Shaping a minibinder for Mini-ribonuclease 3

The target is Mini-ribonuclease 3 from an Oscillospiraceae bacterium, or possibly one domain of it.

Target sequence: MLNPEKPGNKAILNDLGVKALAYLGDAVFELIVREHLVVSTGVSDPGKLNKLAASYVKATEQSRAVSRIEEFLTEEESAVYRRGRNINGVSVPHSASAVEYRRSTGLETLFAYLYLSGKNERIRELFYRAFPDGTFEDKA

The 67-residue starting binder: QRRFKYDLSDPEGRARLFHELMRLKFDLKRQGASKEEIKRAIERAMRENGYDPEKYADLMARLLFSQ

Predicted complex (target, then binder):
Amino acid sequence: MLNPEKPGNKAILNDLGVKALAYLGDAVFELIVREHLVVSTGVSDPGKLNKLAASYVKATEQSRAVSRIEEFLTEEESAVYRRGRNINGVSVPHSASAVEYRRSTGLETLFAYLYLSGKNERIRELFYRAFPDGTFEDKA
Amino acid sequence: QRRFKYDLSDPEGRARLFHELMRLKFDLKRQGASKEEIKRAIERAMRENGYDPEKYADLMARLLFSQ
Repeated sequence: MLNPEKPGNKAILNDLGVKALAYLGDAVFELIVREHLVVSTGVSDPGKLNKLAASYVKATEQSRAVSRIEEFLTEEESAVYRRGRNINGVSVPHSASAVEYRRSTGLETLFAYLYLSGKNERIRELFYRAFPDGTFEDKA
Repeated sequence: QRRFKYDLSDPEGRARLFHELMRLKFDLKRQGASKEEIKRAIERAMRENGYDPEKYADLMARLLFSQ
């Protein structure tokens, strides 16, 4: 892992292209979602697990997740998030869904940065703060 | 105050309860709580919301497992 406190690793992390971090971050986010569902539900069937995961991976849900954690991000984390959110060279869509897509990309970029930095517990902390599904709806 | 009521016969309900309790765990860790203080707080939160921690010992073990 590329712990940024080790000599040379911060320079390597800074040299990684933000698009490559976003690319990796998609996989990191999927990993965290799958870990959560396997550990929390006791479900063994992959088809059922995939259906449960679908709501977490939607850009609208990831954009809402960002809104819940922005105040808990360090300055370094916020900067990484913004770099991913503001990736240059993307064909610019002119719709509101583009905003959600960019915010989701920022979150994934942040998760990739933390993953390469060896900060897996921080990824989990942010994930569980970001997805408070248990409080958004009363069930009788 | 945390108020939640989930159907634990439903996997989504189990995932949602786990989410709430992990969020509580991380909040307490940030405040400097010990492992024992976290365990007692999770058990209290479960009981206050109508869940018996002993009936769900496997869930408790997974929540408290060190990452």

The site on the target combines a helix and loop running from Glu35 to Val43 with a second helix carrying Glu121, Arg124, Glu125, Tyr128 and Arg129, followed by a loop beginning at Phe131. The binder meets it mainly with its first helix. All structures and outcomes here come from computer prediction, and none has been tested experimentally.

Each candidate is made from, and compared with, the best design so far, called the baseline. Changes are always in the binder.

Arg14, in the binder's first helix, lies against the target's Thr41 and hydrogen-bonds to its backbone. What happens on changing Arg14 to Ile?

Result: The modelled interface deteriorates. Ile14 only grazes the target's Ser40 and Thr41, although binder Phe26 gains contact with target Tyr128. A hydrocarbon side chain cannot supply the hydrogen bond, which probably explains the loss.

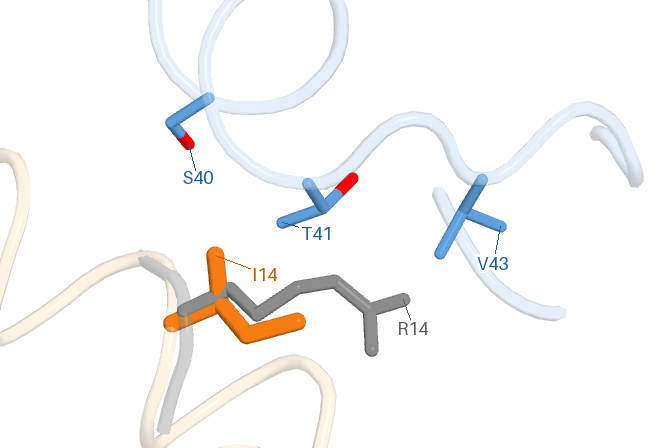
Arg14 to Ile beside target Ser40, Thr41 and Val43, with the old side chain gray, the new one orange and target residues blue. Each close-up shows one of several predicted models, with close polar atoms joined by dashes; the text counts only contacts that most of the models share.

Further along that helix, Arg23 rests on the target's Pro132. How does Arg23 to Tyr fare?

Result: Computed binding goes down, and the binder has no reliable placement. Aromatic rings often stack well on proline, but this spot may need the flexibility or charge of arginine.

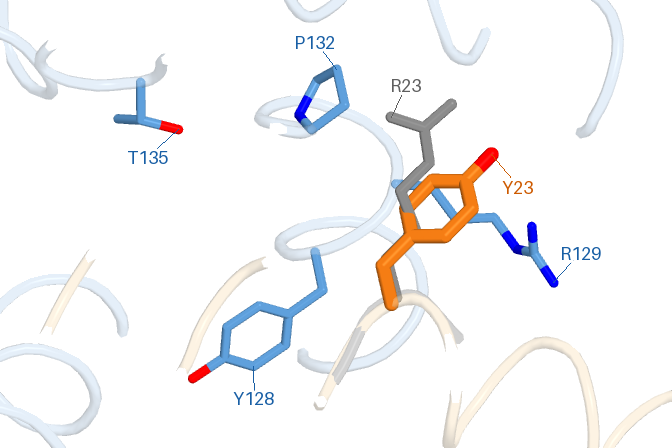
Arg23 to Tyr near target Tyr128, Arg129, Pro132 and Thr135.

Arg3, in the binder's opening loop, has no steady partner, while Met22 in the first helix leans on target Tyr128. What follows from Arg3 to Met with Met22 to Lys?

Result: The pair is predicted to be severely damaging, leaving the binding position uncertain. A charge in a hydrophobic contact is the likelier cause, though neither change is tested alone.

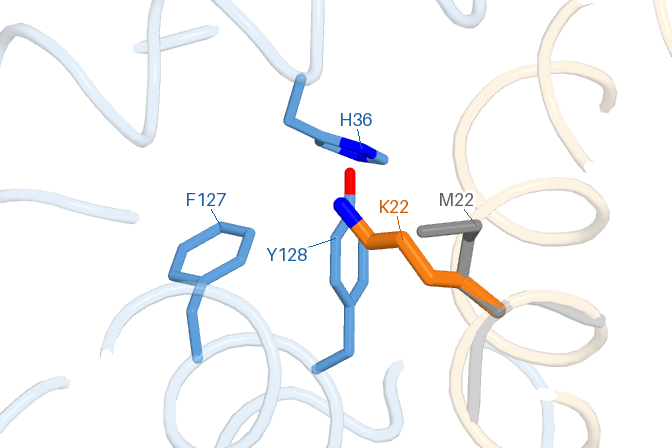
Met22 to Lys, overlaid on the baseline pose, with target His36, Phe127 and Tyr128.

Binder Lys29, also in the first helix, forms a salt bridge with target Glu121. What if Lys29 to Glu accompanies Met22 to Val, at the Tyr128 contact?

Result: This candidate is predicted to bind worse, with no dependable arrangement. Glutamate would face a like charge and valine has less reach than methionine, so either could be responsible.

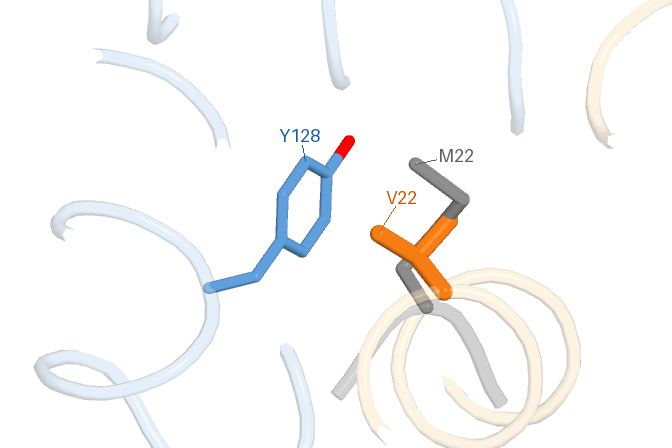
Met22 to Val beside target Tyr128.

Consider Arg23 to Phe, at target Pro132, together with Lys29 to His, at the bridge to target Glu121. Where does that lead?

Result: Computed binding falls sharply, and the complex is poorly defined. Position 23 again receives a ring, while histidine is short and mostly uncharged, a doubtful partner for glutamate. Both may contribute.

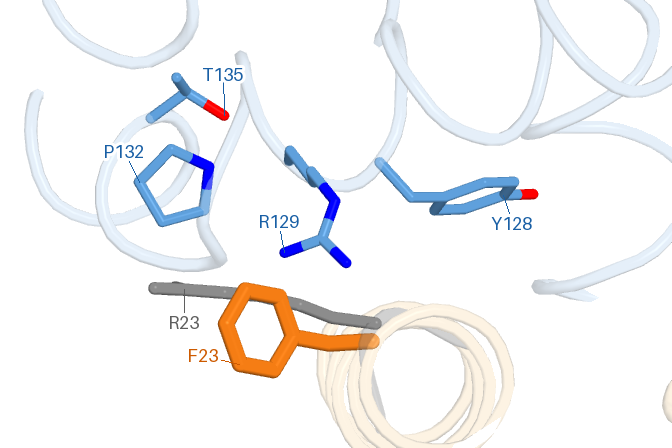
Arg23 to Phe among target Tyr128, Arg129, Pro132 and Thr135.

Phe26, in the binder's first helix, lies across the target's Glu121, Arg124 and Glu125. What does Phe26 to Leu do?

Result: The change is predicted to be damaging. Leu26 touches Tyr128 instead, and binder Glu20 comes near the like charge of target Asp133. A broad ring probably covers the stems of those charged side chains better than leucine can.

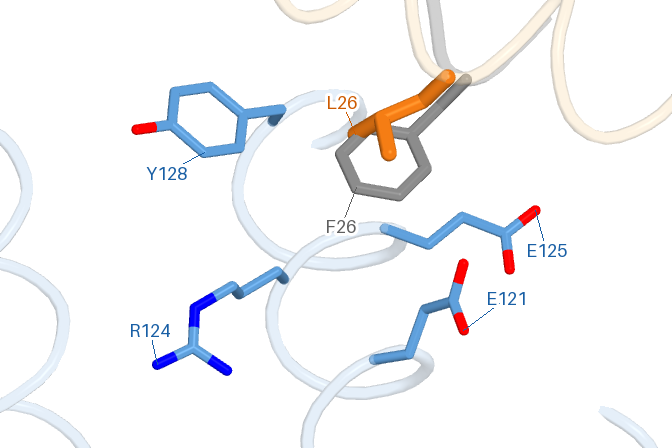
Phe26 to Leu with target Glu121, Arg124, Glu125 and Tyr128.

Ser66, in the binder's tail, makes no lasting contact with the target. Does Ser66 to Leu matter?

Result: The modelled interface improves, and this becomes the baseline. Leu66 settles against the target's Glu35 and Arg124, while binder Phe18 and His19 stop packing on target His36. The larger hydrophobic side chain seems to cover surface that serine left unused.

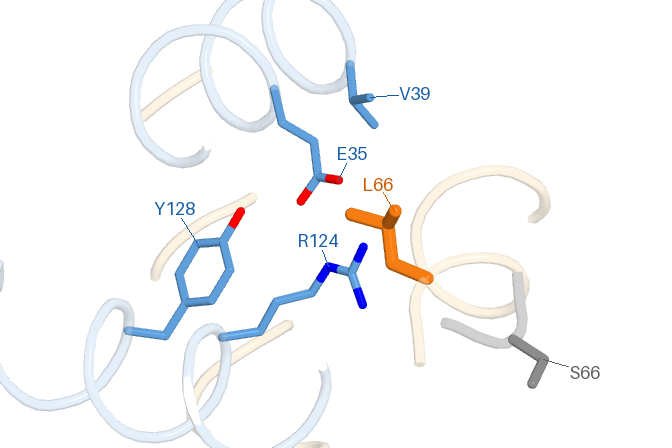
Ser66 to Leu, with the old binder overlaid on the new pose, near target Glu35, Val39, Arg124 and Tyr128.

Phe18, in the binder's first helix, sits against target Val39, Ser40 and Tyr128, and Leu59 in its third helix just brushes Ser40. What comes of Phe18 to Leu with Leu59 to Glu?

Result: The candidate is predicted to bind much worse, and its placement is unresolved. Losing the ring may loosen the packing, and a charge at the edge of the contact could add to the cost.

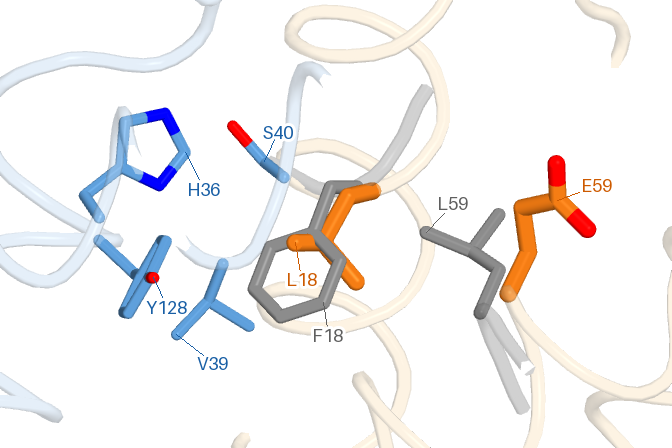
Phe18 to Leu and Leu59 to Glu near target His36, Val39, Ser40 and Tyr128.

And what of Phe18 to Ile alone, at the same contact with Val39, Ser40 and Tyr128?

Result: Computed binding goes down. Ile18 touches the target's His36 and Ser40 but misses Val39 and Tyr128. Other contacts shift: binder Phe65 picks up Val39, for example, while Arg14 stops packing on target Thr41. Phenylalanine appears better shaped to span the two target helices.

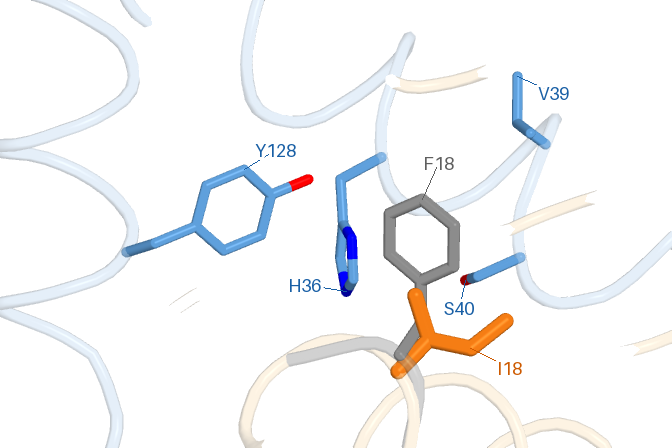
Phe18 to Ile with target His36, Val39, Ser40 and Tyr128.

Binder His19 touches target Tyr128, Phe131 and Pro132, and hydrogen-bonds to the backbone of the first two. Ala61, in the third helix, has no steady target contact. How do His19 to Ser and Ala61 to Ser turn out?

Result: Together they are predicted to be advantageous, and both are carried forward. Ser19 stays against Tyr128 and Pro132 without those hydrogen bonds, and Ser61 has no regular partner. The contacts do not explain the gain, though a smaller residue at 19 might relieve crowding.

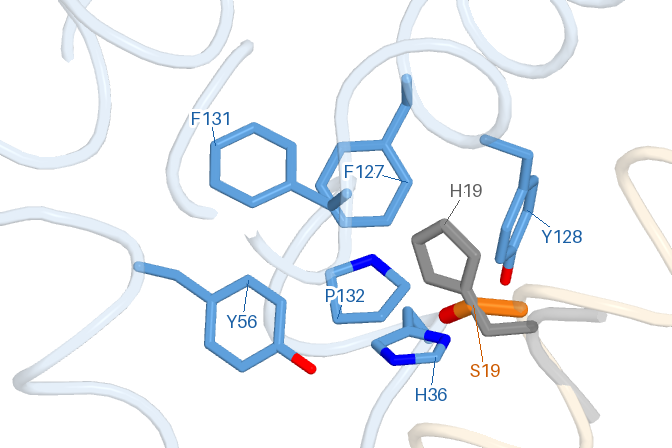
His19 to Ser among target His36, Tyr56, Phe127, Tyr128, Phe131 and Pro132.

Binder Lys29 still pairs with target Glu121. What is the effect of Lys29 to Thr by itself?

Result: The modelled interface deteriorates badly, and no convincing pose emerges. Threonine lacks both the length and the charge to make the salt bridge, which suggests that this pairing helps position the helix.

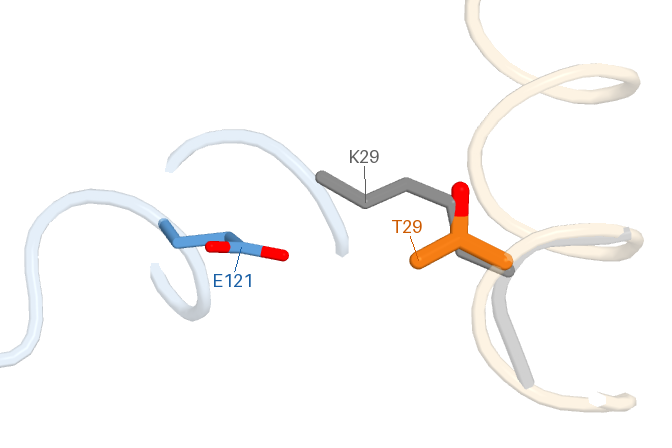
Lys29 to Thr, overlaid on the baseline pose, opposite target Glu121.

Now take Ser19 to Phe, Lys29 to Arg, Ala57 to Asn and Leu66 to Gly. On the target, Ser19 touches Tyr128 and Pro132, Lys29 pairs with Glu121, and Leu66 now lies on Glu35 and Val39; Ala57 in the third helix has no steady partner. What is the net effect?

Result: Computed binding drops steeply, with the binder's location in doubt. Phenylalanine may crowd position 19, and glycine removes the tail's packing side chain. Arginine keeps the charge at 29, but cannot be judged in this company.

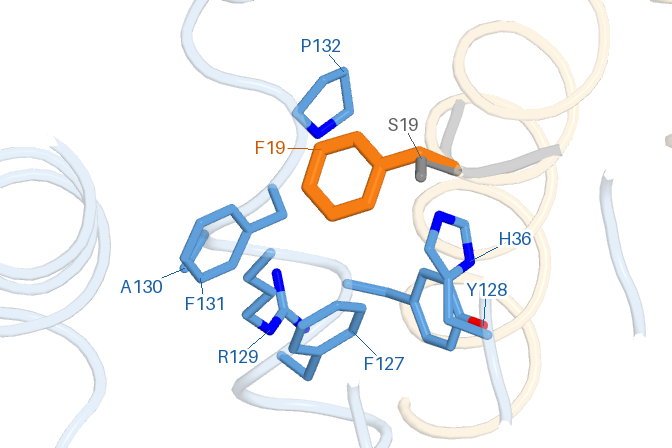
Ser19 to Phe, overlaid on the baseline pose, near target His36, Tyr128, Phe131 and Pro132.

Next to binder Ser19, with its contacts to Tyr128 and Pro132, Glu20 only skims target Thr135. What about Ser19 to Thr with Glu20 to Tyr?

Result: The combination is predicted to be highly damaging, and the docking is uncertain. Threonine's branch could fit poorly in the helix, or tyrosine could be too bulky beside the target loop.

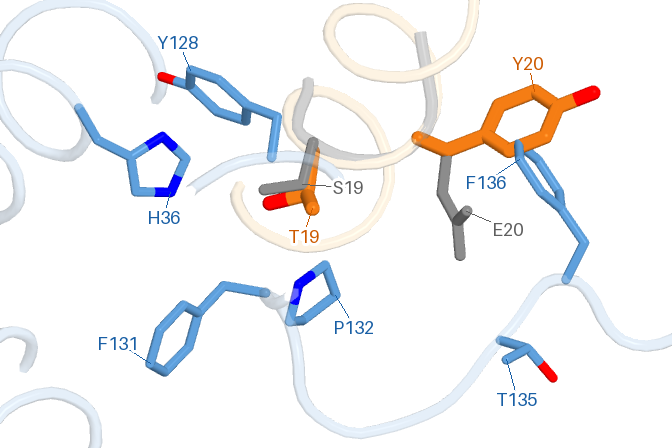
Ser19 to Thr and Glu20 to Tyr, overlaid on the baseline pose, near target Tyr128, Pro132, Thr135 and Phe136.

Binder Met22 continues to rest on target Tyr128. What does the single change Met22 to Leu bring?

Result: It is predicted to bind far worse, with no trustworthy pose. Leucine is similar in size and also hydrophobic, so shape is the likely issue. Methionine's flexible, unbranched chain and its sulfur may suit the tyrosine ring especially well.

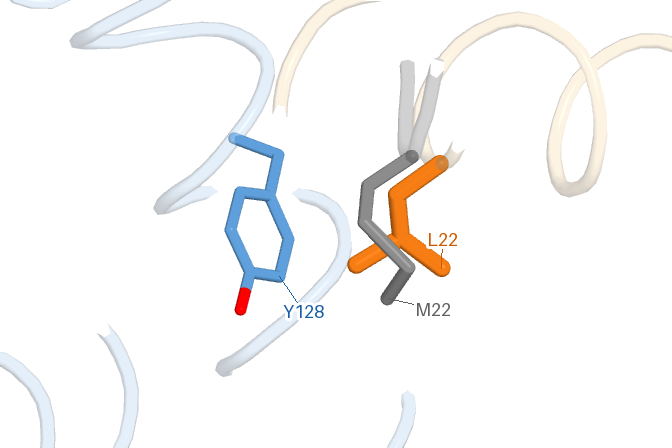
Met22 to Leu beside target Tyr128.

Binder Glu20 hardly reaches target Thr135, and Phe26 currently covers target Arg124 and Glu125. How does Glu20 to Val with Phe26 to Tyr compare?

Result: Computed binding goes up, and both changes enter the baseline. Val20 meets the target's Phe136, while Tyr26 keeps the ring's contacts and adds Tyr128. Binder Arg16 gains a salt bridge to target Asp133, though Ser19 leaves Pro132 and Leu66 leaves Glu35. Removing a negative charge near Asp133 and extending the ring could each help.

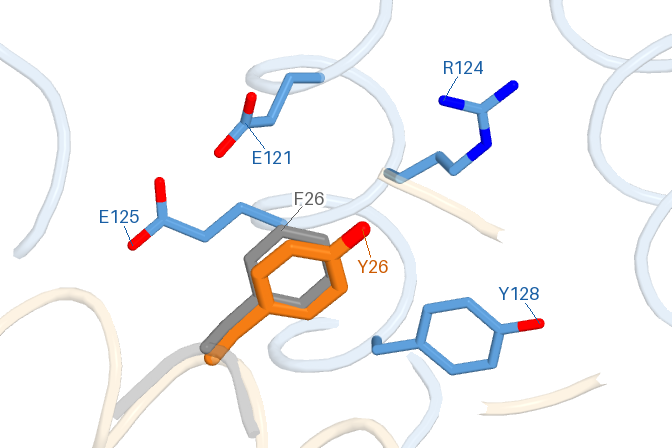
Phe26 to Tyr with target Glu121, Arg124, Glu125 and Tyr128.

In this baseline, binder Pro11 touches target Thr41 and Val43, Arg16 pairs with Asp133, Arg30 lies on Phe72 near the like charge of Arg129, and Leu66 touches Arg124. What happens with Pro11 to Asp, Arg16 to Pro, Arg30 to His and Leu66 to Gln?

Result: The modelled interface deteriorates greatly, and the partners have no clear arrangement. Proline at 16 removes a salt bridge and may distort the first helix, while positions 11 and 66 turn polar. No single cause can be picked out.

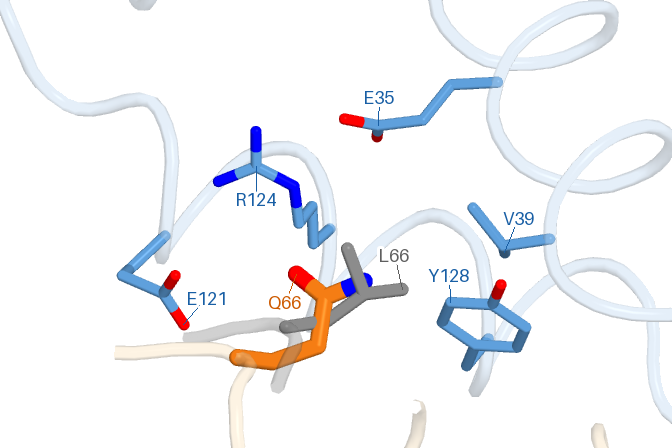
Leu66 to Gln near target Glu35, Val39, Glu121, Arg124 and Tyr128.

What if Arg16 to Tyr, at the bridge to target Asp133, is combined with Leu66 to Gln, at the contact with target Arg124?

Result: Computed binding goes down a long way, again without a credible pose. Tyrosine suits a helix better than proline, so lost charge at 16 or a polar residue at 66 may explain both candidates.

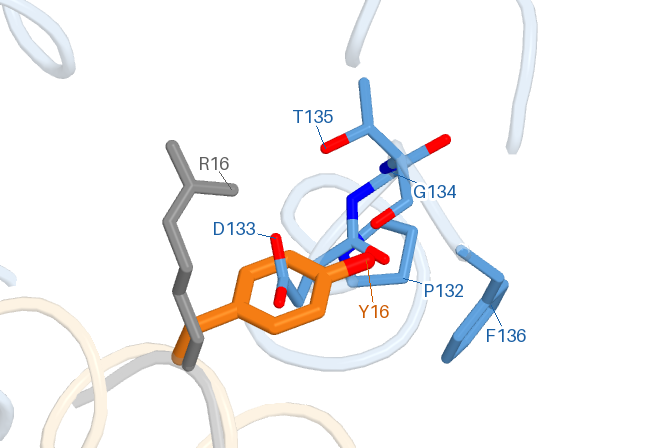
Arg16 to Tyr, overlaid on the baseline pose, beside the target loop from Pro132 to Phe136.

Binder Arg14 still hydrogen-bonds to the backbone of target Thr41, and Phe18 still meets Val39, Ser40 and Tyr128. How do Arg14 to Ile and Phe18 to Tyr do together?

Result: They are predicted to be very damaging, leaving the binder's position unsettled. Ile14 was already unfavorable alone in the starting design. The added hydroxyl at 18 may also be hard to accommodate, but its share is unknown.

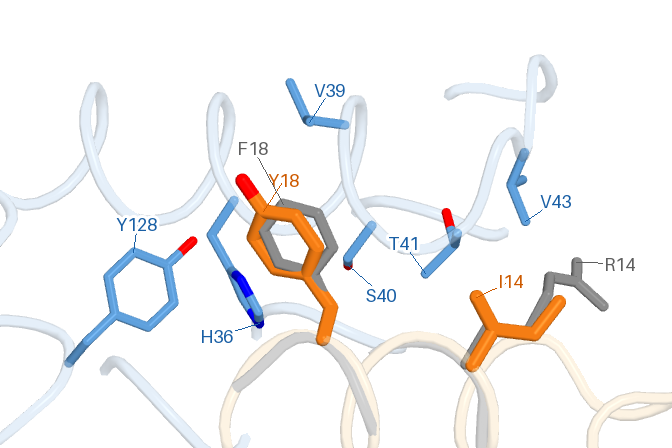
Phe18 to Tyr and Arg14 to Ile, overlaid on the baseline pose, near target Val39, Ser40, Thr41 and Tyr128.

Binder Arg2 and Phe4, in the opening loop, now touch target Phe136, as does Val20, while Tyr6 lightly brushes Asp133 and Phe136. What follows from Arg2 to Ala, Phe4 to Met, Tyr6 to Asn and Val20 to Leu?

Result: This candidate is predicted to bind better and becomes the baseline. The changed loop residues make no steady target contact, while Leu20 reaches Pro132, Thr135 and Phe136. Binder Arg14 moves its hydrogen bond to the backbone of target Ser40, Glu12 gains target Leu52, and Arg16 loses its salt bridge. Leucine's longer reach is a plausible reason, although the loop changes may contribute.

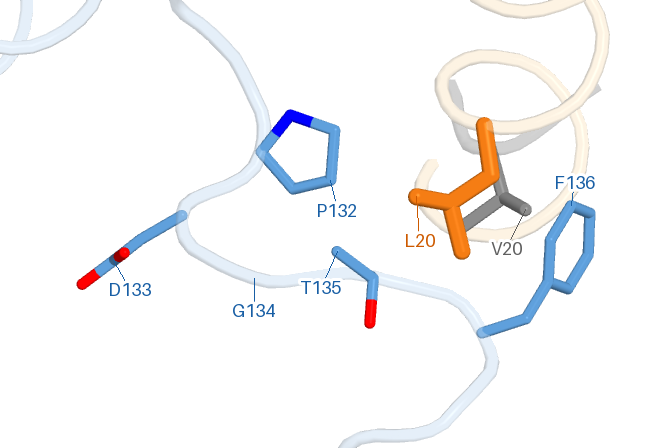
Val20 to Leu beside the target loop from Pro132 to Phe136.

That candidate is the best overall, with a confidently modelled interface and far better predicted binding than the start. It carries Arg2 to Ala, Phe4 to Met, Tyr6 to Asn, His19 to Ser, Glu20 to Leu, Phe26 to Tyr, Ala61 to Ser and Ser66 to Leu.

Final sequence: QARMKNDLSDPEGRARLFSLLMRLKYDLKRQGASKEEIKRAIERAMRENGYDPEKYADLMSRLLFLQ

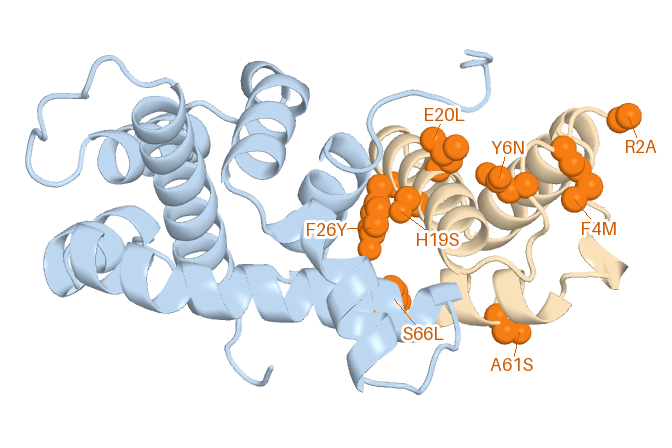
The whole final complex, with the target pale blue, the binder pale orange and side chains that differ from the start as orange spheres.

What does this target want from a binder? The predictions favor a helix that surrounds the target's Tyr128 with phenylalanine at binder position 18, methionine at 22 and an aromatic ring at 26. Around that core they favor arginine at 14 to hydrogen-bond to the target backbone near Thr41, lysine at 29 to pair with Glu121, and arginine at 23, which in the final model hydrogen-bonds to the backbone at Tyr128, Arg129, Pro132 and Gly134. Leucine at 66 adds packing near the target's Glu35 and Val39.

The predictions also lean toward serine at 19, arginine at 16 and a medium-sized hydrophobic residue at 20 facing target Phe136, though these were only changed in combinations. They argue against branched aliphatic replacements at 14, 18, 22 and 26, a ring at 23, and loss of the positive charge at 29.